# Tuning a nanobody against a bacterial sulfurtransferase

The binder covered a largely helical surface of a sulfurtransferase from a Gammaproteobacteria bacterium, where aromatic and aliphatic side chains lay among charged ones. All structures here were predicted, and every verdict on binding came from computation rather than measurement.

Target sequence: MLNHDKGLELNSKGYLINFAAWNKDFALQMAKEHSLELTECHWLIINFLRDYYLEFGIAPDAREIIKKLGKTIVSDMPCSKKRLESLFSNGGCKLACKIAGLPDCHCRGV

Starting nanobody: QVQLVESGGGLVQAGGSLKVSCAASGRTLDVYPMAWFRQAPGKEREFVSGIGLFRPPQYADSVKGRFTISRDNTKNTVSLQMDSLKPEDTAVYYCAALILGGFGINRPSDFDYWGQGTQVTVSS

Co-folded model of the target and the binder:
């Protein structure tokens, strides 16, 4: 498959096996396959997830993401705390992890 | 709209120290990767140092141990403390921010916004 030829192989649950092979085009393609256009707010979450995973070796849960990003977002126009919360409703957390190329996700009620 | 403005460049003798700063306006950048690059005459722009949200600061091998990047989110600034300066550190130093991409703070093409640069000259 095309993903295998580029080192972008997914596991049976749809998560990227090789975290380091991730690139921007992978994220855009994953989002497109789920009919999602990546906005700046989405990229904020993707960058957060990847940086968190690189440091701690685990995926954060959705409440931790909203808590930490919500505390650091001030009057910034591209993303608000309320917008972050809406992006994680009804399966958005799992999708964010897949787009960010994490090997799993800890999605709980948000 | 993001604007990045570098300051603190100048002339310094070898072995000396200098601090360059990058002030961001138009947006708070405390949740975005930021980096310093430099470009000497006749050379390509090269990565110097970067800072993210969680990972420890990253440094090019040529400056590791001599340069320290820091971020002050209350002032929306990123600074580079440069100690034990050498003539080969002479360059225009650029501040950059990554907003619309999610990997690596090492390549100029990964960064969306750039300052105009500040000249650092190290005399022998």
């Amino acid at each position: 498959m095309l993903n295998h030829d580029k080192g972008l192989e997914l596991n049976s649950k749809g998560y990227l096996i090789n975290f380091a092979a991730w690139n921007k085009d992978f994220a855009l393609q994953m989002a497109k396959e789920h009919s999602l256009e990546l906005t700046e707010c989405h990229w904020l979450i993707i960058n957060f997830l990847r940086d968190y995973y690189l440091e701690f070796g685990i995926a954060p849960d959705a409440r931790e993401i909203i808590k930490k990003l919500g505390k650091t977002i001030v009057s910034d126009m591209p993303c608000s705390k309320k917008r972050l919360e809406s992006l994680f409703s009804n399966g958005g957390c799992k999708l964010a992890c897949k787009i960010a190329g994490l090997p799993d996700c800890h999605c709980r009620g948000v | 709209q993001v604007q990045l403005v570098e300051s603190g460049g100048g002339l310094v003798q070898a072995g000396g120290s200098l601090k360059v700063s990058c002030a961001a306006s138009g947006r708070t950048l405390d949740v975005y990767p930021m980096a310093w690059f430099r470009q000497a005459p006749g050379k390509e722009r090269e990565f110097v140092s970067g800072i993210g949200l969680f990972r420890p600061p990253q440094y090019a091998d040529s400056v590791k141990g001599r340069f320290t990047i820091s971020r002050d989110n209350t002032k929306n600034t990123v600074s580079l403390q440069m100690d034990s300066l050498k003539p080969e550190d002479t360059a225009v130093y650029y501040c950059a921010a990554l907003i619309l991409g999610g990997f690596g703070i090492n390549r100029p093409s990964d960064f969306d916004y750039w300052g105009q640069g500040t000249q650092v000259t190290v005399s022998s």

Numbering runs sequentially along each chain, not by an antibody scheme. Each trial modified the template, meaning the best design so far.

## Trial 1

Glycine went in place of the binder's Tyr32 and lysine in place of Phe54. Tyr32 had touched the target's Leu44, while Phe54, in CDR2, had nestled among target residues Phe48, Asp51, Tyr52, Glu55, Phe56 and Lys68. The variant was predicted to grip far more loosely than the template. No reliable pose emerged, perhaps because both aromatic contacts were removed together.

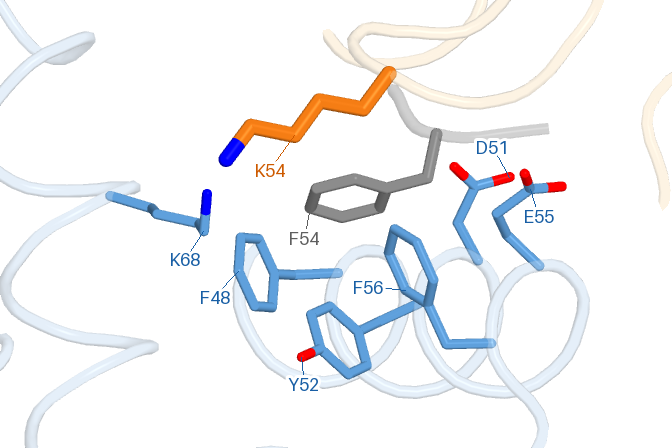
Lysine in place of Phe54, laid onto the earlier pose near target Phe48, Tyr52 and Phe56, with the old side chain gray, the new orange and target residues blue. In every panel, a dashed line is a polar contact in that particular model; the text follows the consensus of the predictions, so the two can differ.

## Trial 2

Glutamine replaced Val31, which had touched the target's Leu44, Leu69 and Thr72, and tyrosine replaced Leu100, which had met its Lys24, Glu40 and Trp43. The predicted effect on binding was about nil, and the template stayed. Gln31 kept only Thr72, while Tyr100 hydrogen-bonded to Glu40, so a loss and a gain may have cancelled.

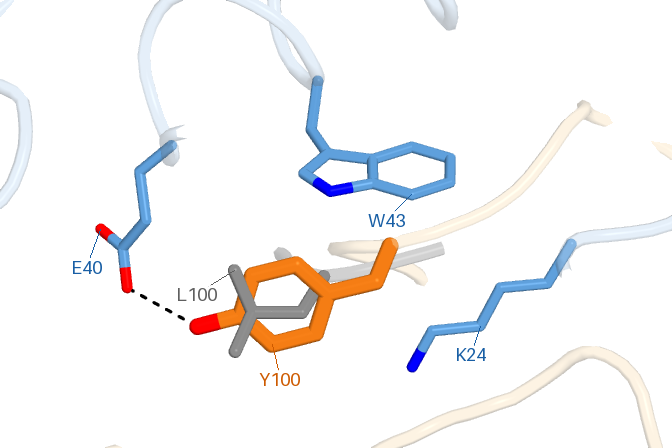
Tyrosine in place of Leu100, with target Lys24, Glu40 and Trp43.

## Trial 3

Tyrosine took the place of Phe54 in its aromatic pocket, and aspartate that of Arg55, which had formed a salt bridge with the target's Asp51. This pair was likely a setback. The model could not place the binder confidently. Aspartate facing Asp51 and Glu55 plausibly brought repulsion, though the added hydroxyl could also have contributed.

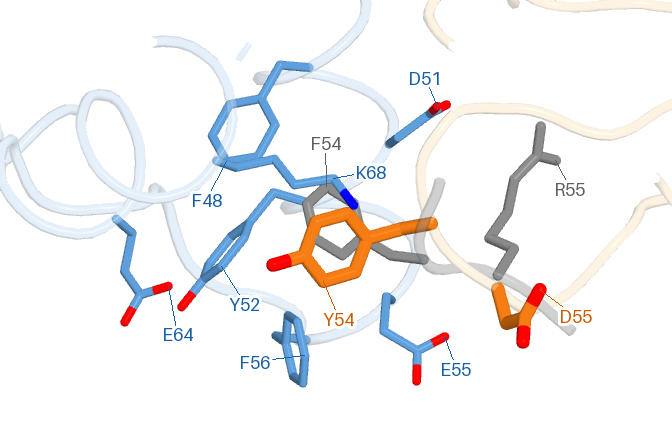
Tyrosine in place of Phe54 and aspartate in place of Arg55, with target Phe48, Asp51 and Glu55.

## Trial 4

Leucine went in place of Val31, beside the target's Leu44, Leu69 and Thr72, and tyrosine in place of Gly52, which had grazed its Asp51. Applied to the template, the pair favored predicted binding, and both were carried forward. Leu31 touched Leu44, Thr72 and Ile73, while the binder's Tyr52 still only grazed Asp51. A longer aliphatic side chain may have filled the greasy patch better, but neither substitution was tested alone.

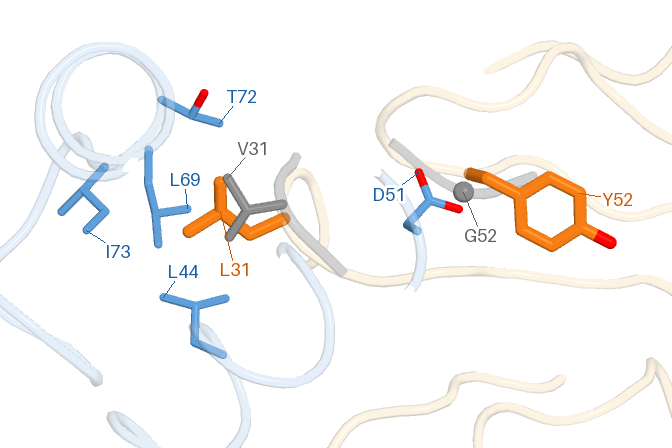
Leucine in place of Val31 and tyrosine in place of Gly52, with target Leu44, Asp51 and Ile73.

## Trial 5

Arginine replaced the binder's Tyr52, at the edge of target Asp51, and tyrosine replaced Leu100, then resting on target Glu40. The computed effect was unfavorable. Arg52 formed a salt bridge with Asp51 as the binder's Arg55 lost its own, suggesting competition for one partner. Tyr100 lay against Lys24 and Trp43, and the binder's Tyr32 and Ile99 let go of Glu40.

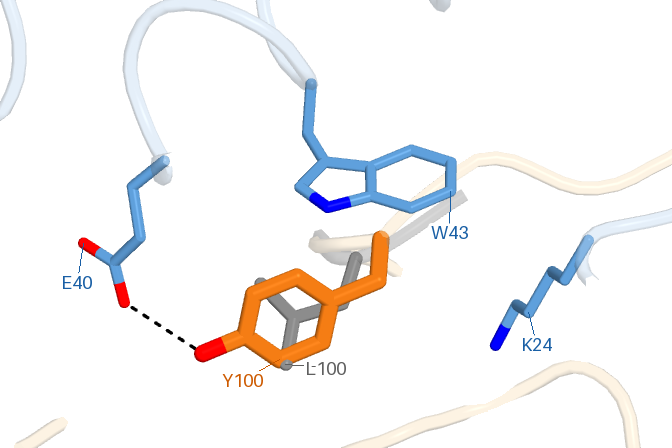
Tyrosine in place of Leu100, beside target Lys24, Glu40 and Trp43.

## Trial 6

Asparagine went in place of Leu31, on the target's Leu44 patch, and histidine in place of Phe54, in its Phe48 pocket. What this variant did to predicted binding was reduce it sharply. No dependable pose was found, probably because two largely hydrophobic sites received polar side chains.

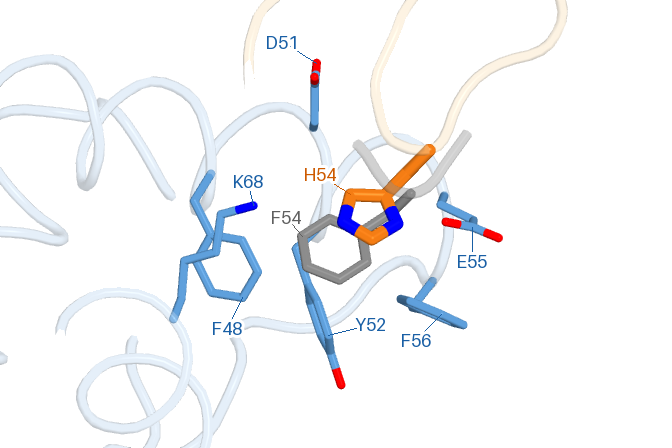
Histidine in place of Phe54, with target Phe48, Tyr52 and Phe56.

## Trial 7

Glutamate replaced Leu31, next to the target's Leu44 and Ile73, and isoleucine replaced Arg55, the partner of its Asp51. The binder was expected to hold on far more loosely. Its position became uncertain. Putting a charge on a greasy patch and removing a salt bridge could each have been costly.

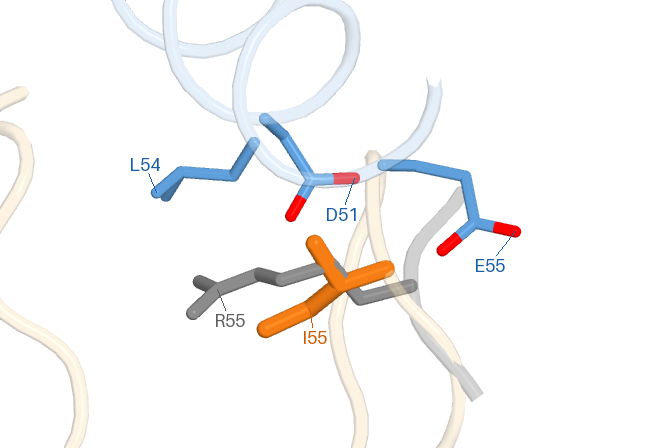
Isoleucine in place of Arg55, laid onto the earlier pose by target Asp51, Leu54 and Glu55.

## Trial 8

Lysine took the place of Leu31 on the same patch, and tryptophan that of Gly101, which had brushed the target's Lys24, Trp43 and Asn47. The modelled effect on binding was unfavorable. Trp101 settled against Lys24 and Trp43, but Lys31 only skimmed the target and the binder's Ile99 left Glu40. The lost packing may have outweighed the new.

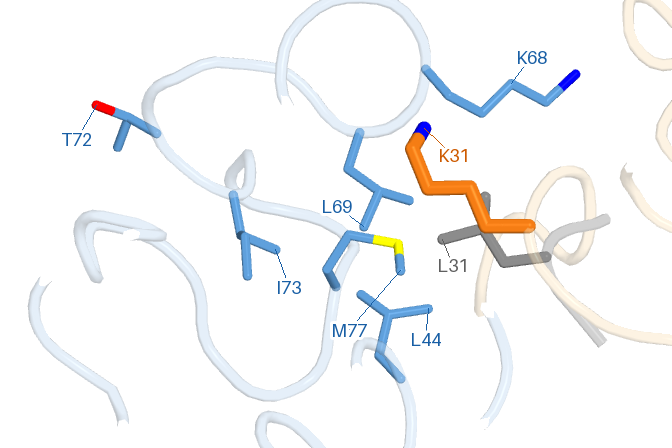
Lysine in place of Leu31, with target Leu44, Lys68 and Leu69.

## Trial 9

Phenylalanine replaced Leu31, which had touched the target's Leu44, Thr72 and Ile73, and methionine replaced Phe54 in the aromatic pocket. The predictions made this a likely setback. Phe31 retained only Thr72, whereas Met54 kept most of the pocket contacts. Both were hydrophobic, so shape presumably mattered too.

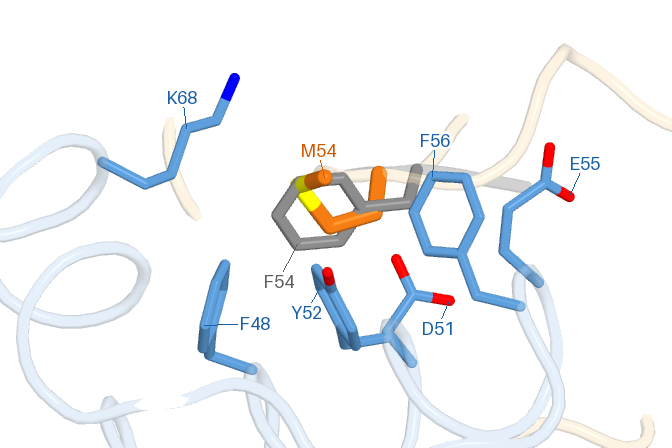
Methionine in place of Phe54, with target Phe48, Tyr52 and Phe56.

## Trial 10

Proline went in place of Leu31, against target Leu44, and glutamine in place of the binder's Tyr52, near target Asp51. Applied to the template, they strongly disfavored predicted binding. No convincing pose resulted. Proline restricts the backbone and may have distorted CDR1, although the glutamine's share was unknown.

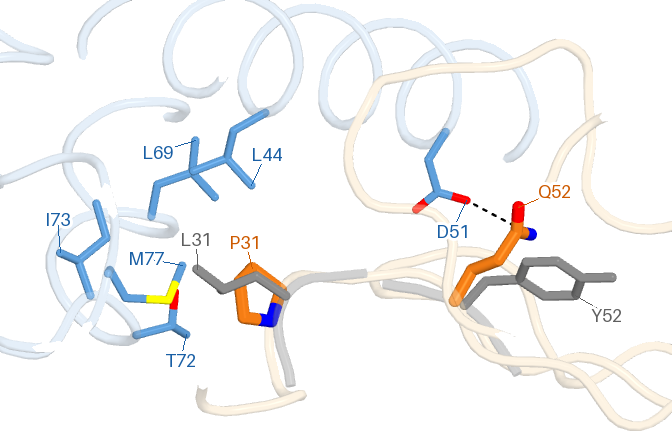
Proline in place of Leu31 and glutamine in place of binder Tyr52, with target Leu44, Asp51 and Ile73.

## Trial 11

Glutamate replaced Gln58, which had no stable target contact, and arginine replaced Leu100, which had leaned on target Glu40. The computed effect was favorable, and both joined the template. Arg100 formed a salt bridge with Glu40, lay against Trp43 and made a backbone hydrogen bond to Lys24, though the binder's Tyr32 lost its bond to Glu40. Glu58 still made no stable contact, making arginine the likelier contributor.

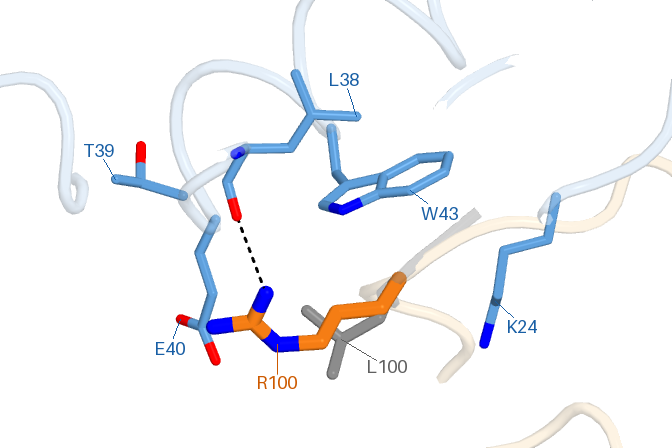
Arginine in place of Leu100, with target Lys24, Glu40 and Trp43.

## Trial 12

Glycine went in place of Arg55, which had engaged the target's Asp51, Leu54 and Glu55, and phenylalanine in place of Gly101, loosely beside its Asn47. This variant greatly reduced predicted binding. Phe101 gained contacts with Asn47, Arg50, Asp51 and Leu54, but Gly55 scarcely reached the target and Arg100 lost its salt bridge. Removing Arg55 seemed a likely cause, though the bulky ring may have shifted the pose.

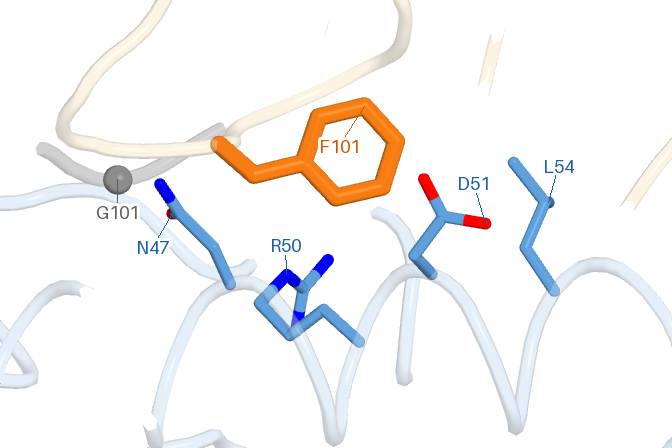
Phenylalanine in place of Gly101, with the old binder laid onto the new pose by target Asn47, Arg50, Asp51 and Leu54.

## Trial 13

Serine replaced Asp30, by then without a stable contact, and leucine replaced Gly101, which had only brushed the target. The binder was predicted to grip more tightly, and both substitutions were kept. Leu101 rested on target Asn47 and hydrogen-bonded to it through the backbone, while Ser30 grazed Lys68. The binder's Tyr32 regained Glu40, and its Tyr52 and Arg55 added contacts with Asp51. These gains apparently outweighed the loss of Arg100's salt bridge.

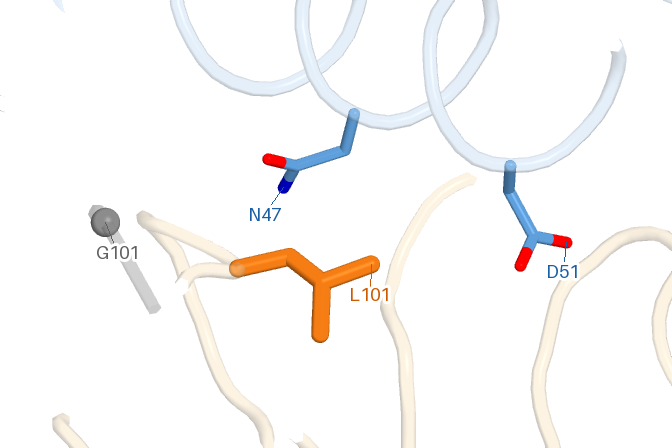
Leucine in place of Gly101, with the old binder laid onto the new pose by target Asn47 and Asp51.

## Trial 14

Serine went in place of Thr28, which had grazed target Val74, and leucine in place of Ile105, which had no lasting contact. The modelled effect was strongly unfavorable. The target's Met77 traded contact with Arg27 for Leu31, and Arg100 lost its backbone bond to Lys24. These shifts did not readily explain so large a drop.

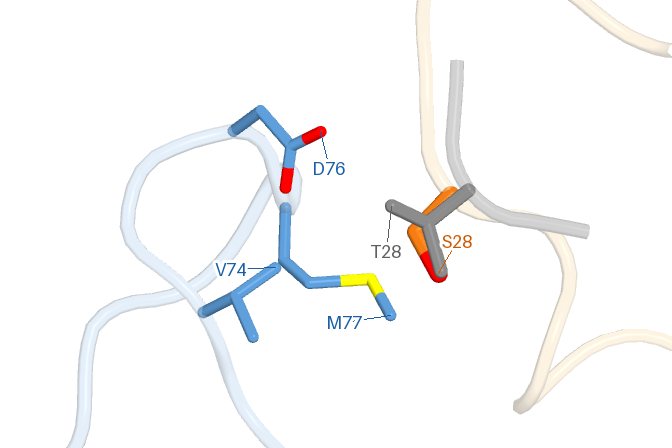
Serine in place of Thr28, with the old binder laid onto the new pose by target Val74, Asp76 and Met77.

## Trial 15

Arginine replaced Phe54 in the target's aromatic pocket, and lysine replaced Pro56, which had skimmed its Glu55. By prediction, this was likely a major setback. No trustworthy pose appeared. Nearby acidic residues apparently could not compensate for losing the ring, the proline's rigidity, or both.

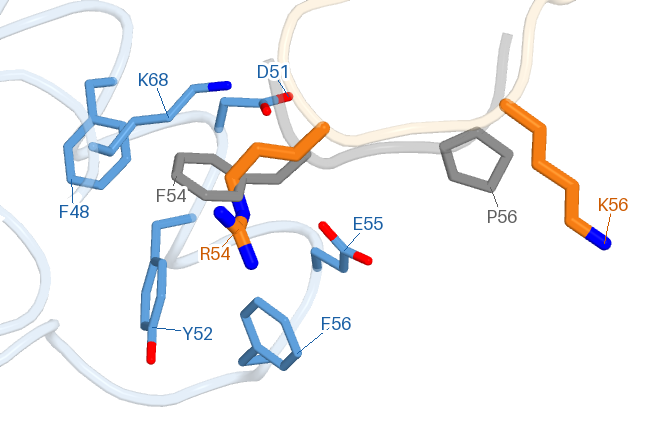
Arginine in place of Phe54 and lysine in place of Pro56, with target Phe48, Asp51, Glu55 and Phe56.

## Trial 16

Serine took the place of Pro56, near target Glu55, and aspartate that of Asn106, which had no stable contact. Applied to the template, the pair was roughly neutral for predicted binding and was not kept. Ser56 still only skimmed Glu55, and the binder's Phe103 picked up Arg50. Both positions seemed peripheral.

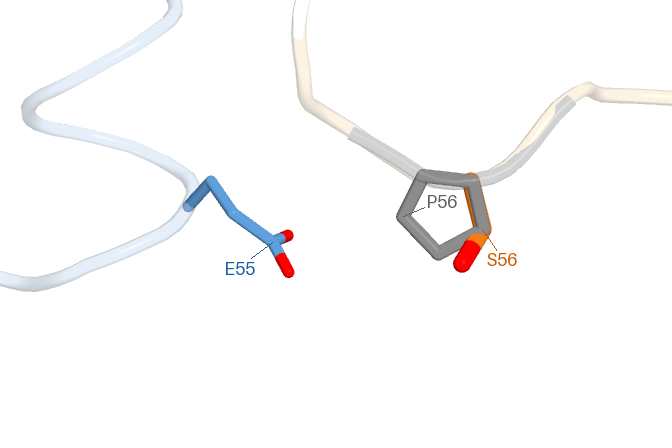
Serine in place of Pro56, with target Glu55.

## What the target wants

The best design came from trial 13. It carried Ser30, Leu31, Tyr52, Glu58, Arg100 and Leu101, had a confidently modelled interface, and was predicted to bind far better than the start.

Final nanobody: QVQLVESGGGLVQAGGSLKVSCAASGRTLSLYPMAWFRQAPGKEREFVSGIYLFRPPEYADSVKGRFTISRDNTKNTVSLQMDSLKPEDTAVYYCAALIRLGFGINRPSDFDYWGQGTQVTVSS

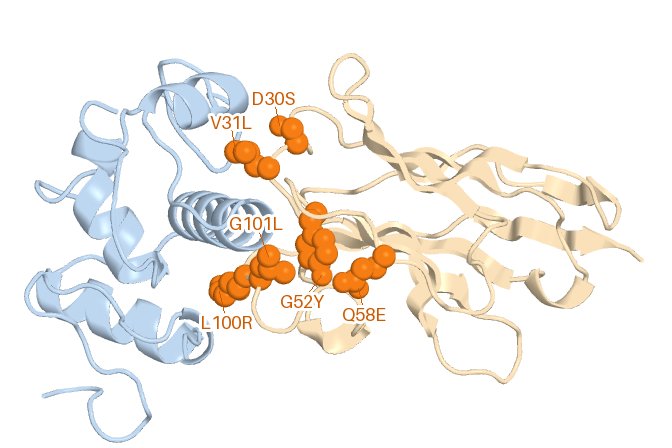
The final complex, with the target pale blue, the binder pale orange and side chains that differ from the start as orange spheres.

Because substitutions came in pairs, individual preferences remained inferences. The predictions favored keeping the binder's Phe54 among the target's Phe48, Tyr52 and Phe56, with Arg55 paired to its Asp51. Every variant that changed either fared worse. They also favored leucine at binder position 31, on the patch around target Leu44.

In CDR3, the predictions favored arginine at 100 against the target's Lys24 and Trp43, and a medium-sized aliphatic residue at 101 against its Asn47. Target Glu40 was held by the binder's Arg27, Tyr32, Ile99 and Tyr113. The predictions argued against charge, proline or phenylalanine at 31, polar replacements at 54, a second arginine competing for Asp51, and large rings at 101.